Substitutions in an antibody Fv against a bacterial divalent cation tolerance protein

Target, divalent cation tolerance protein: MIQWVYMTAGSNEEAEKLAKNLVLEGLAACVNVFPGVRSFYVWEGRAEEGAEVVLVAKTTKEMFEKLKARVLELHSYDCPCILALDVSHGHGPFMEWIASQARS

Starting Fv, with heavy (HC) and light (LC) chains each numbered sequentially: VH: EVKLLESGPGLVAPSESLSITCTISGFPLSMSKVSWIRQPPGKGLEWLGVINVDGSTSFNSLFKSRLSITRDNSKSQVFLEMDSLQTDDTAMYYCAKNGRGKGFYYWGQGTSVTVSS VL: EIVMTQSPKFMSTSIGDRVNITCKATQNVEKFVTWYQQKPGQSPQALIFLASKRLTGVPARFTGSGSGTDFTLTINNVKSEDLADYFCLQDFERPYTFGSGTKLEIK

Predicted complex (target, then binder):
């Protein structure tokens, strides 16, 4: 099963470091990095806002727990956003490529 | 406001074990990544290890065989244990928390540990 | 492990002067360097993260520069409250390692 993993980071530098490590270590087939994101949330009763970077990793369900563990190790956030969505449909050859690249 | 406070034994005899407690307030420990860092007298800082939000740990290889980091989320406490202390383990011991991408932003005041017979 | 070689070890300066403190990494750490200030009797306090970004509340006279292996903390217009030890940290890869420190004294 292919998964679309949504993540955030506090800087372009961190997002690129995460993306490179996940791809080079075979935890994701590719990672898209989207700068220029503004985040708004409440943290411990306080309204907060900040600039963030979104990452989207393409991987497999089988690799998700290893990907998550590695992100927790690398990420500067205490509790980073790491959310997986199942890909119900896709271009078959591309899904096969993801499965071939995201291997333990 | 996020605060960290270390509590330790002060004096430890050589070859014995050290146990230090870090108490966190103002933010849930269950959502915190906490590192231990020490500073020998008149010297620089040494990163000892970290406990991640999922409870997993990572240690500086120089100390790995002697270190244990555990936590109790319900008490907001992180525990550092170090075995087989020698006099060169004399240092100020700090717990520190990351500030959402800004390095070790929150530090405790430190607890002094002297290893002496 | 990545060694952070910090210089100078000791610096004595005058109020109003410009001070440069350097760290050199044995490996490429990209921009993953944080600078800390430790005033006498206090815990370390972060000044600059990602080599050049000031934390909130840090005076503009503190600036950071560099990438790769060579990093500099610059203090412009030194003030008496800048008497402290200064440390760099790389958090590019574990184990995270600190520079040996620079003691800044004010004449």
């Amino acid at each position: 099963m292919i998964q679309w993993v949504y993540m955030t980071a506090g800087s372009n530098e961190e997002a690129e470091k995460l993306a490179k490590n996940l791809v080079l270590e075979g935890l994701a087939a590719c990672v898209n990095v989207f700068p220029g994101v503004r985040s708004f949330y409440v943290w411990e009763g306080r309204a907060e806002e900040g600039a963030e970077v979104v990452l989207v990793a393409k991987t497999t369900k089988e690799m998700f727990e290893k990907l998550k563990a590695r992100v927790l190790e690398l990420h500067s956030y205490d509790c980073p956003c790491i959310l997986a969505l199942d890909v119900s449909h896709g271009h078959g050859p591309f899904m096969e490529w993801i499965a071939s690249q995201a291997r333990s | 406001e996020v605060k960290l406070l270390e509590s330790g034994p002060g004096l430890v005899a050589p070859s014995e074990s050290l146990s230090i407690t870090c108490t966190i307030s103002g933010f849930p420990l269950s959502m915190s990544k906490v590192s231990w860092i020490r500073q020998p007298p008149g010297k620089g800082l040494e990163w000892l290890g970290v406990i991640n939000v999922d409870g997993s740990t990572s240690f500086n290889s120089l100390f790995k065989s002697r270190l244990s980091i555990t936590r109790d989320n319900s008490k907001s406490q992180v525990f550092l244990e170090m075995d087989s202390l020698q006099t060169d383990d004399t240092a100020m011991y700090y717990c520190a928390k990351n500030g959402r991408g800004k390095g070790f932003y929150y530090w405790g005041q430190g607890t002094s540990v002297t290893v002496s017979s | 492990e990545i060694v952070m070689t910090q210089s100078p070890k000791f610096m004595s300066t005058s109020i109003g002067d410009r001070v440069n403190i350097t760290c050199k990494a044995t490996q490429n750490v990209e921009k993953f360097v944080t600078w800390y200030q430790q005033k006498p009797g206090q815990s370390p306090q972060a000044l600059i993260f990602l080599a050049s970004k000031r934390l909130t509340g840090v005076p503009a006279r503190f600036t950071g520069s560099g990438s790769g292996t060579d990093f500099t903390l610059t203090i412009n217009n030194v003030k008496s409250e800048d008497l402290a030890d200064y440390f760099c940290l790389q958090d590019f890869e574990r184990p995270y390692t600190f520079g040996s420190g620079t003691k800044l004294e004010i004449k």

All complexes here are computed models, and the binding outcomes are predictions drawn from them, not measurements.

1. HC V53A + LC F32L is expected to be a much weaker binder than the starting design, which remains the parent. In the parent, HC Val53 in CDR-H2 rests against target Cys79, and LC Phe32 in CDR-L1 lies across target helix residues Glu13, Glu14 and Lys17. Both substitutions remove nonpolar surface, a plausible cost, but the mutant cannot be placed reliably and their effects cannot be separated.

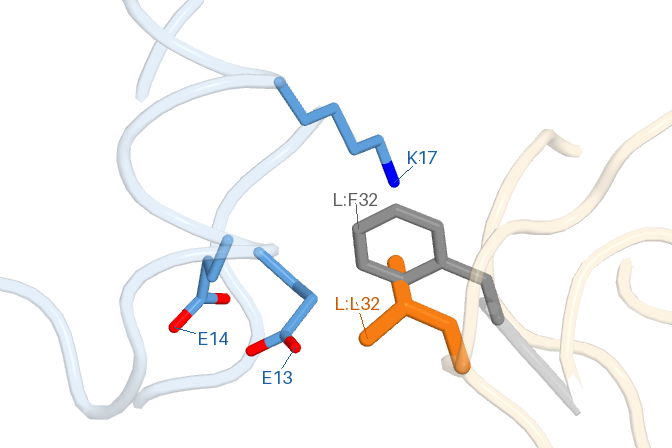
LC F32L beside target Glu13, Glu14 and Lys17, with the old side chain gray, the new one orange and target residues blue. Throughout, dashed lines are the polar contacts of just the one model drawn; some don't hold up in repeat predictions, and the text doesn't count them.

2. With HC K33R + LC F32N, we expect a weaker binder. HC Lys33 in CDR-H1 hydrogen-bonds to the target His75 backbone and meets target Asp78 through both packing and its own main chain. Arginine keeps the charge but changes the reach, while asparagine gives up the LC ring. Either could matter, as the modeled pose is uncertain.

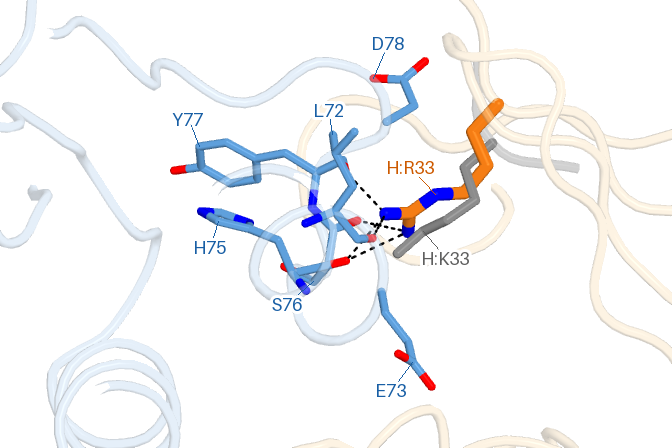
HC K33R near target His75, Ser76, Tyr77 and Asp78.

3. HC N52T is expected to bind about as well as the parent and is not kept. HC Asn52 in CDR-H2 only grazes target Leu72, and threonine makes no lasting contact, so there seems little to lose.

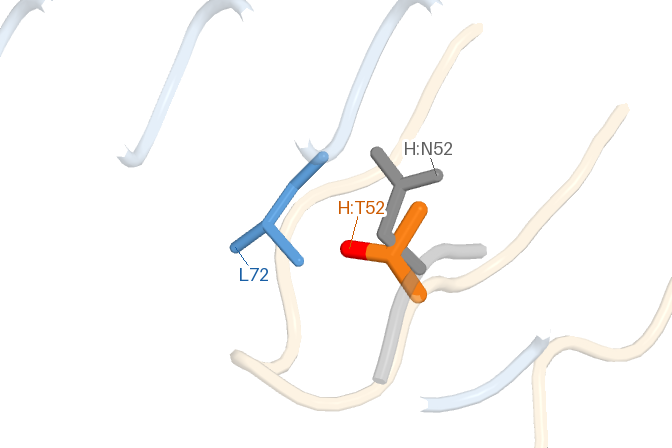
HC N52T near target Leu72.

4. LC K31T + LC F32W is expected to be a much weaker binder, and it yields no dependable pose. LC Lys31 only brushes target Glu13, so I suspect the bulkier ring at position 32. Smaller, polar and larger replacements for LC Phe32 have all fared poorly, suggesting a close fit to the helix, though each came with a second substitution.

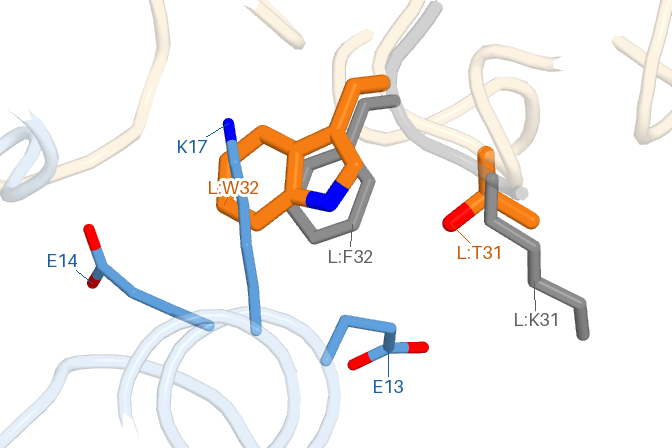
LC K31T + LC F32W beside target Glu13, Glu14 and Lys17.

5. HC S56R is expected to be a stronger binder and becomes the parent. Serine at this CDR-H2 position makes no consistent contact, whereas the longer arginine just reaches target helix residue Ala69. The gain belongs to this substitution alone, although so light a touch hardly explains it.

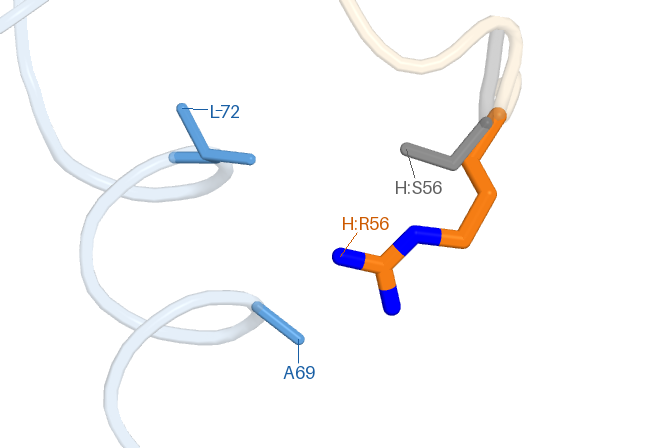
HC S56R near target Ala69 and Leu72.

6. For LC K31R + LC D91E, expected binding is essentially unchanged, and the parent stays. LC Arg31 turns a glancing contact with target Glu13 into packing and a salt bridge. In CDR-L3, LC Glu91 only skims target Lys17, as the parent's aspartate now does. The main-chain hydrogen bond from HC Lys33 to target Asp78 is lost, perhaps offsetting the new ion pair.

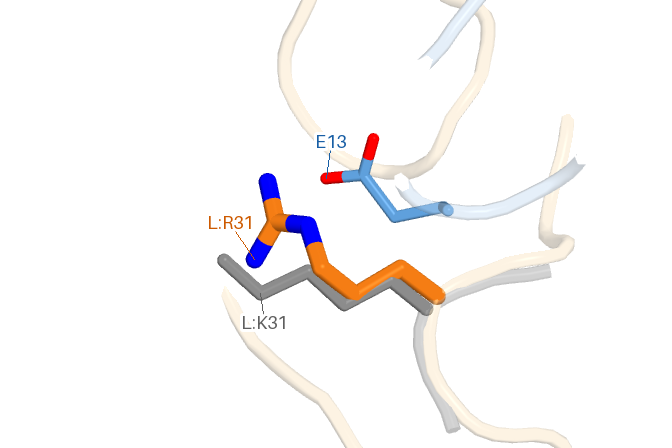
LC K31R beside target Glu13.

7. A stronger binder is expected from HC M31L + HC G103I, and both substitutions carry forward. In CDR-H1, HC Met31 lies against target Trp43, while leucine settles on target Cys79, a suitable nonpolar partner. Neither glycine nor isoleucine at HC 103 holds a contact in these models, though isoleucine may restrain CDR-H3. LC Asp91 also regains a backbone hydrogen bond to target Lys17. The credit cannot be divided.

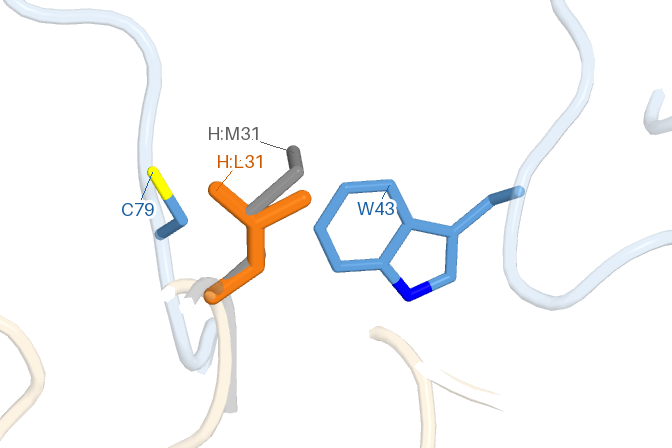
HC M31L near target Trp43 and Cys79.

8. HC G99R + HC Y106E is expected to be neither a stronger nor a weaker binder, and is set aside. In CDR-H3, HC Gly99 lightly touches target Glu44 and Ser76. Arginine adds salt bridges to target Glu44 and Glu48 but approaches the like-charged target Arg46. Meanwhile, HC Tyr106, which packs against and hydrogen-bonds to Glu44, gives way to a carboxylate beside that acid, and HC Lys97 loses its packing with target Asp78. Gains and losses probably cancel.

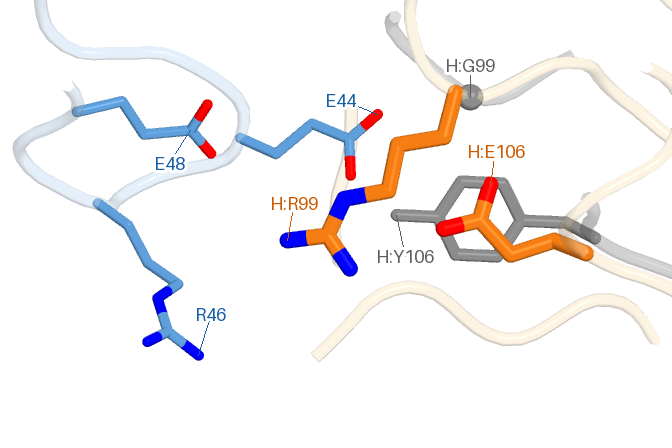
HC G99R + HC Y106E near target Glu44, Arg46 and Glu48.

9. HC G55D + LC R94L is expected to be a stronger binder and takes over as parent. LC Leu94 in CDR-L3 keeps arginine's packing against target Glu73 but gives up its hydrogen bond to that residue's backbone, so a positive charge appears dispensable here. HC position 55 has no stable contact before or after, yet neighboring HC Arg56 now sits properly against target Ala69. A subtle shift in CDR-H2 may contribute, but neither substitution is tested alone.

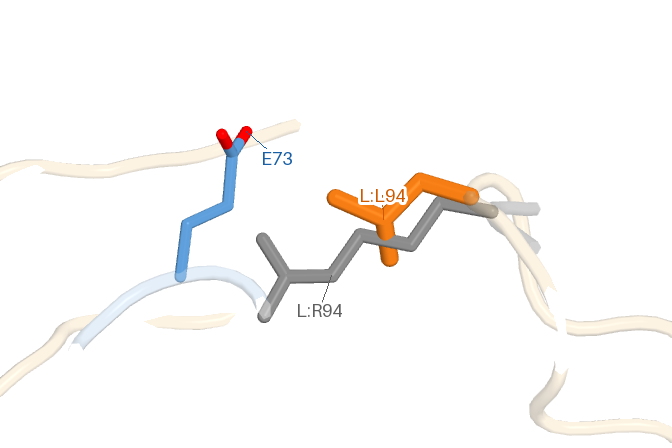
LC R94L beside target Glu73.

10. LC V29I + LC Y96W is expected to be a weaker binder. LC position 29 in CDR-L1 stays clear of the target, and tryptophan at 96 in CDR-L3 grazes target Glu73 just as tyrosine does. LC Glu30 gains a salt bridge to target Lys20 and HC Arg100 gains packing with target Tyr41, while HC Lys33 loses its main-chain bond to target Asp78. These shifts do not clearly explain the decline.

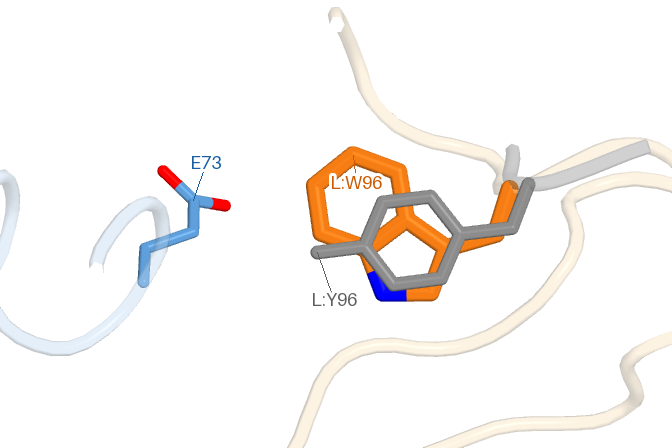
LC Y96W, from the pair with LC V29I, near target Glu73.

11. HC Y105A + LC Y96W is also expected to be a weaker binder. HC position 105 in CDR-H3 has no regular target contact with either residue, LC Trp96 again only brushes target Glu73, and HC Arg100 again picks up target Tyr41. Tryptophan is common to both mutants and may fit poorly within the Fv, but the target contacts leave the cause open.

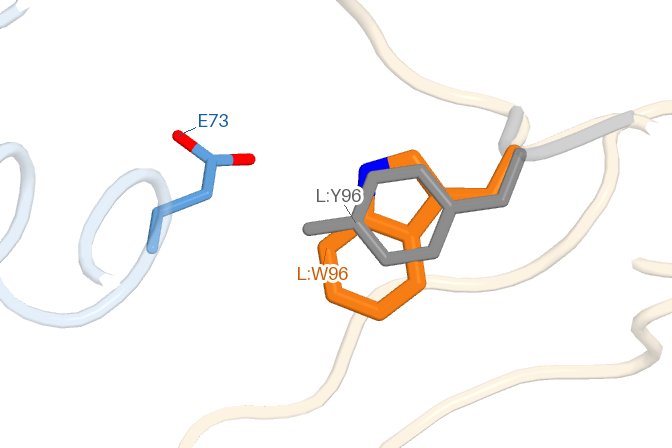
LC Y96W, from the pair with HC Y105A, near target Glu73.

12. From HC N98Y + HC G99Y we expect a weaker binder. HC Tyr99 packs against target Trp43 and Glu44 and hydrogen-bonds to Glu48. However, HC Tyr98 trades asparagine's hydrogen bond to the target Ser76 backbone for faint contacts. HC Leu31 also leaves target Cys79, HC Val53 leaves its current partner, target Leu72, and HC Lys33 loses its main-chain bond to target Asp78. The added rings seem to unseat the neighboring loops.

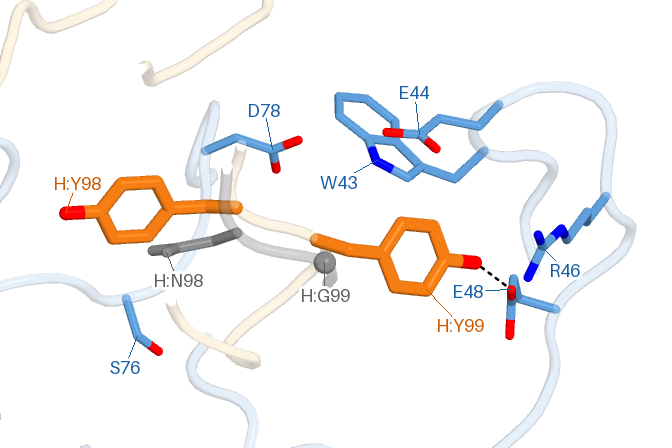
HC N98Y + HC G99Y near target Trp43, Glu44, Glu48, Ser76 and Asp78.

13. HC L31N + HC R100I is expected to be a much weaker binder, with no trustworthy pose. In the parent, HC Arg100 in CDR-H3 lies against target Trp43 and Tyr77 and forms a salt bridge with Glu52. Isoleucine has neither the reach nor the charge for this, and asparagine puts a polar group where HC Leu31 meets target Cys79. Both probably cost something.

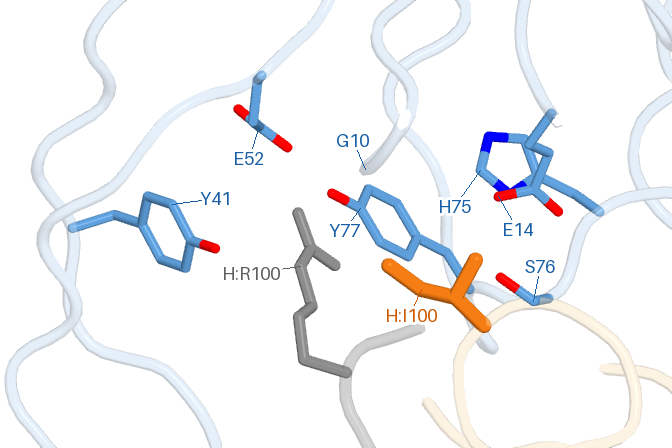
HC R100I laid onto the parent's pose, near target Tyr41, Glu52 and Tyr77.

14. HC L31V + HC Y106S is expected to be a weaker binder. Valine still contacts target Cys79, but serine loses the tyrosine's hold on target Glu44. HC Val2 and HC Lys97 lose Glu44 too, and HC Arg100 moves from target Trp43 to Tyr41. This points toward HC Tyr106 as an organizer of the patch, although its loss is tolerated in mutant 8, where HC Arg99 may compensate.

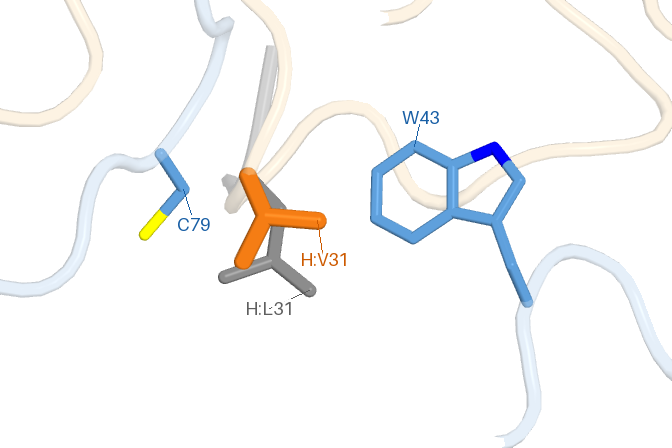
HC L31V near target Trp43 and Cys79.

15. A much weaker binder is expected with HC V53K + HC Y106N. Lysine brings a long, charged side chain to where valine meets the nonpolar target Leu72, and asparagine removes the ring beside target Glu44. The mutant's placement is too uncertain to show which matters more.

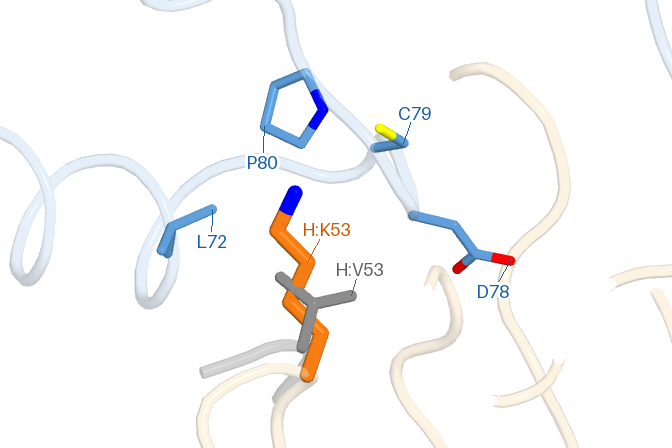
HC V53K near target Leu72, Asp78, Cys79 and Pro80.

16. HC G99S is expected to be a comparable binder, so the parent is retained. Serine hydrogen-bonds to target Glu44, and new bonds link HC Asn52 to the target Leu72 backbone and HC Arg100 to target Tyr77. In exchange, HC Lys33 loses a bond to the Leu72 backbone and HC Lys97 stops packing against target Asp78. Contacts appear to be reshuffled without net benefit.

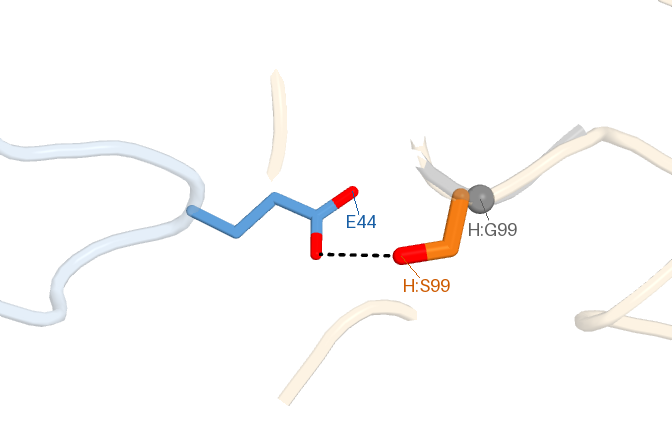
HC G99S beside target Glu44.

17. HC V53H + LC E93Y is expected to be a much weaker binder. HC His53 keeps target Leu72, adds Cys79 and hydrogen-bonds to the Asp78 backbone, but HC Asp54 loses Leu72. In CDR-L3, LC Tyr93 drops glutamate's slight contact with target Lys17. Elsewhere, HC Arg100 gains target Tyr41 and LC Lys53 pairs with target Glu13. The contacts do not account for so large a decline, though every mutant replacing HC Val53 has fared badly.

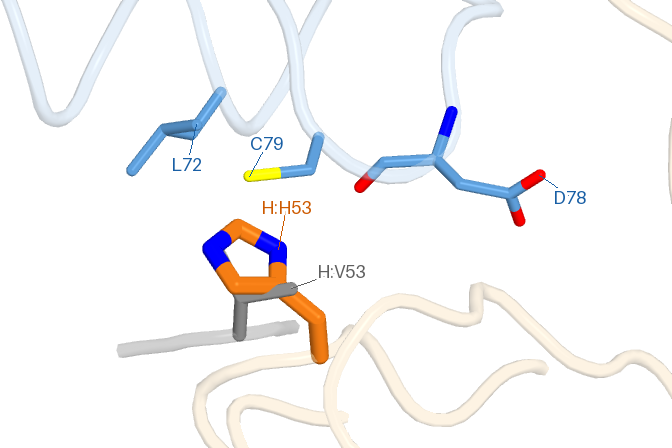
HC V53H near target Leu72, Asp78 and Cys79.

The best design is mutant 9, carrying HC M31L + HC G55D + HC S56R + HC G103I + LC R94L. It is expected to be a much stronger binder than the starting Fv, with an interface modeled at moderate confidence.

Final sequence: VH: EVKLLESGPGLVAPSESLSITCTISGFPLSLSKVSWIRQPPGKGLEWLGVINVDDRTSFNSLFKSRLSITRDNSKSQVFLEMDSLQTDDTAMYYCAKNGRGKIFYYWGQGTSVTVSS VL: EIVMTQSPKFMSTSIGDRVNITCKATQNVEKFVTWYQQKPGQSPQALIFLASKRLTGVPARFTGSGSGTDFTLTINNVKSEDLADYFCLQDFELPYTFGSGTKLEIK

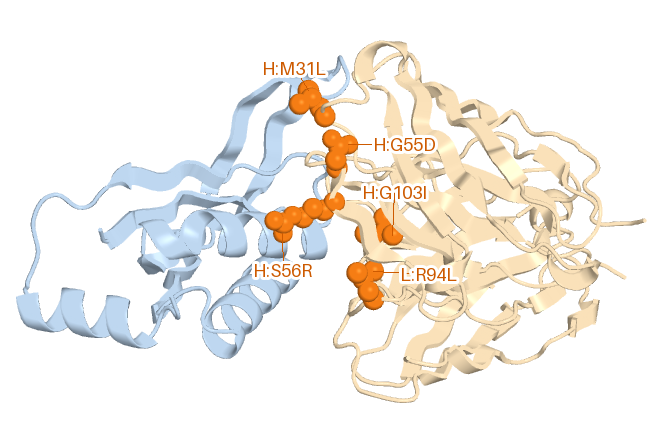
The final complex, with the target pale blue, the Fv pale orange and side chains that differ from the start as orange spheres.

Against this target, the predictions favor a heavy chain that grips the loop from target His75 to Cys79 and its surroundings. HC Lys33 and HC Lys97 supply positive charge near target Asp78, HC Asn98 bonds to the Ser76 backbone, and HC Ile103 now rests against Ser76. HC Arg100 offers both the length to lie along target Trp43 and Tyr77 and the charge to pair with Glu52. Aromatic rings at HC 27 and 106 suit the patch around target Trp43 and Glu44.

Modest aliphatic side chains are favored at HC 31 against target Cys79, HC 53 against Leu72 and LC 94 against Glu73, with arginine at HC 56 reaching Ala69. On the target helix bearing Glu13, Glu14 and Lys17, the models favor LC Phe32, with LC Asp91 and LC Phe92 making backbone hydrogen bonds to Lys17.

The predictions argue against replacing HC Val53, HC Arg100 or LC Phe32, shrinking HC Tyr106, placing tyrosines at both HC 98 and 99, or using tryptophan at LC 96, though all these lessons come from paired substitutions. Extra salt bridges and hydrogen bonds bring no predicted gain in mutants that also lose existing contacts with target Asp78.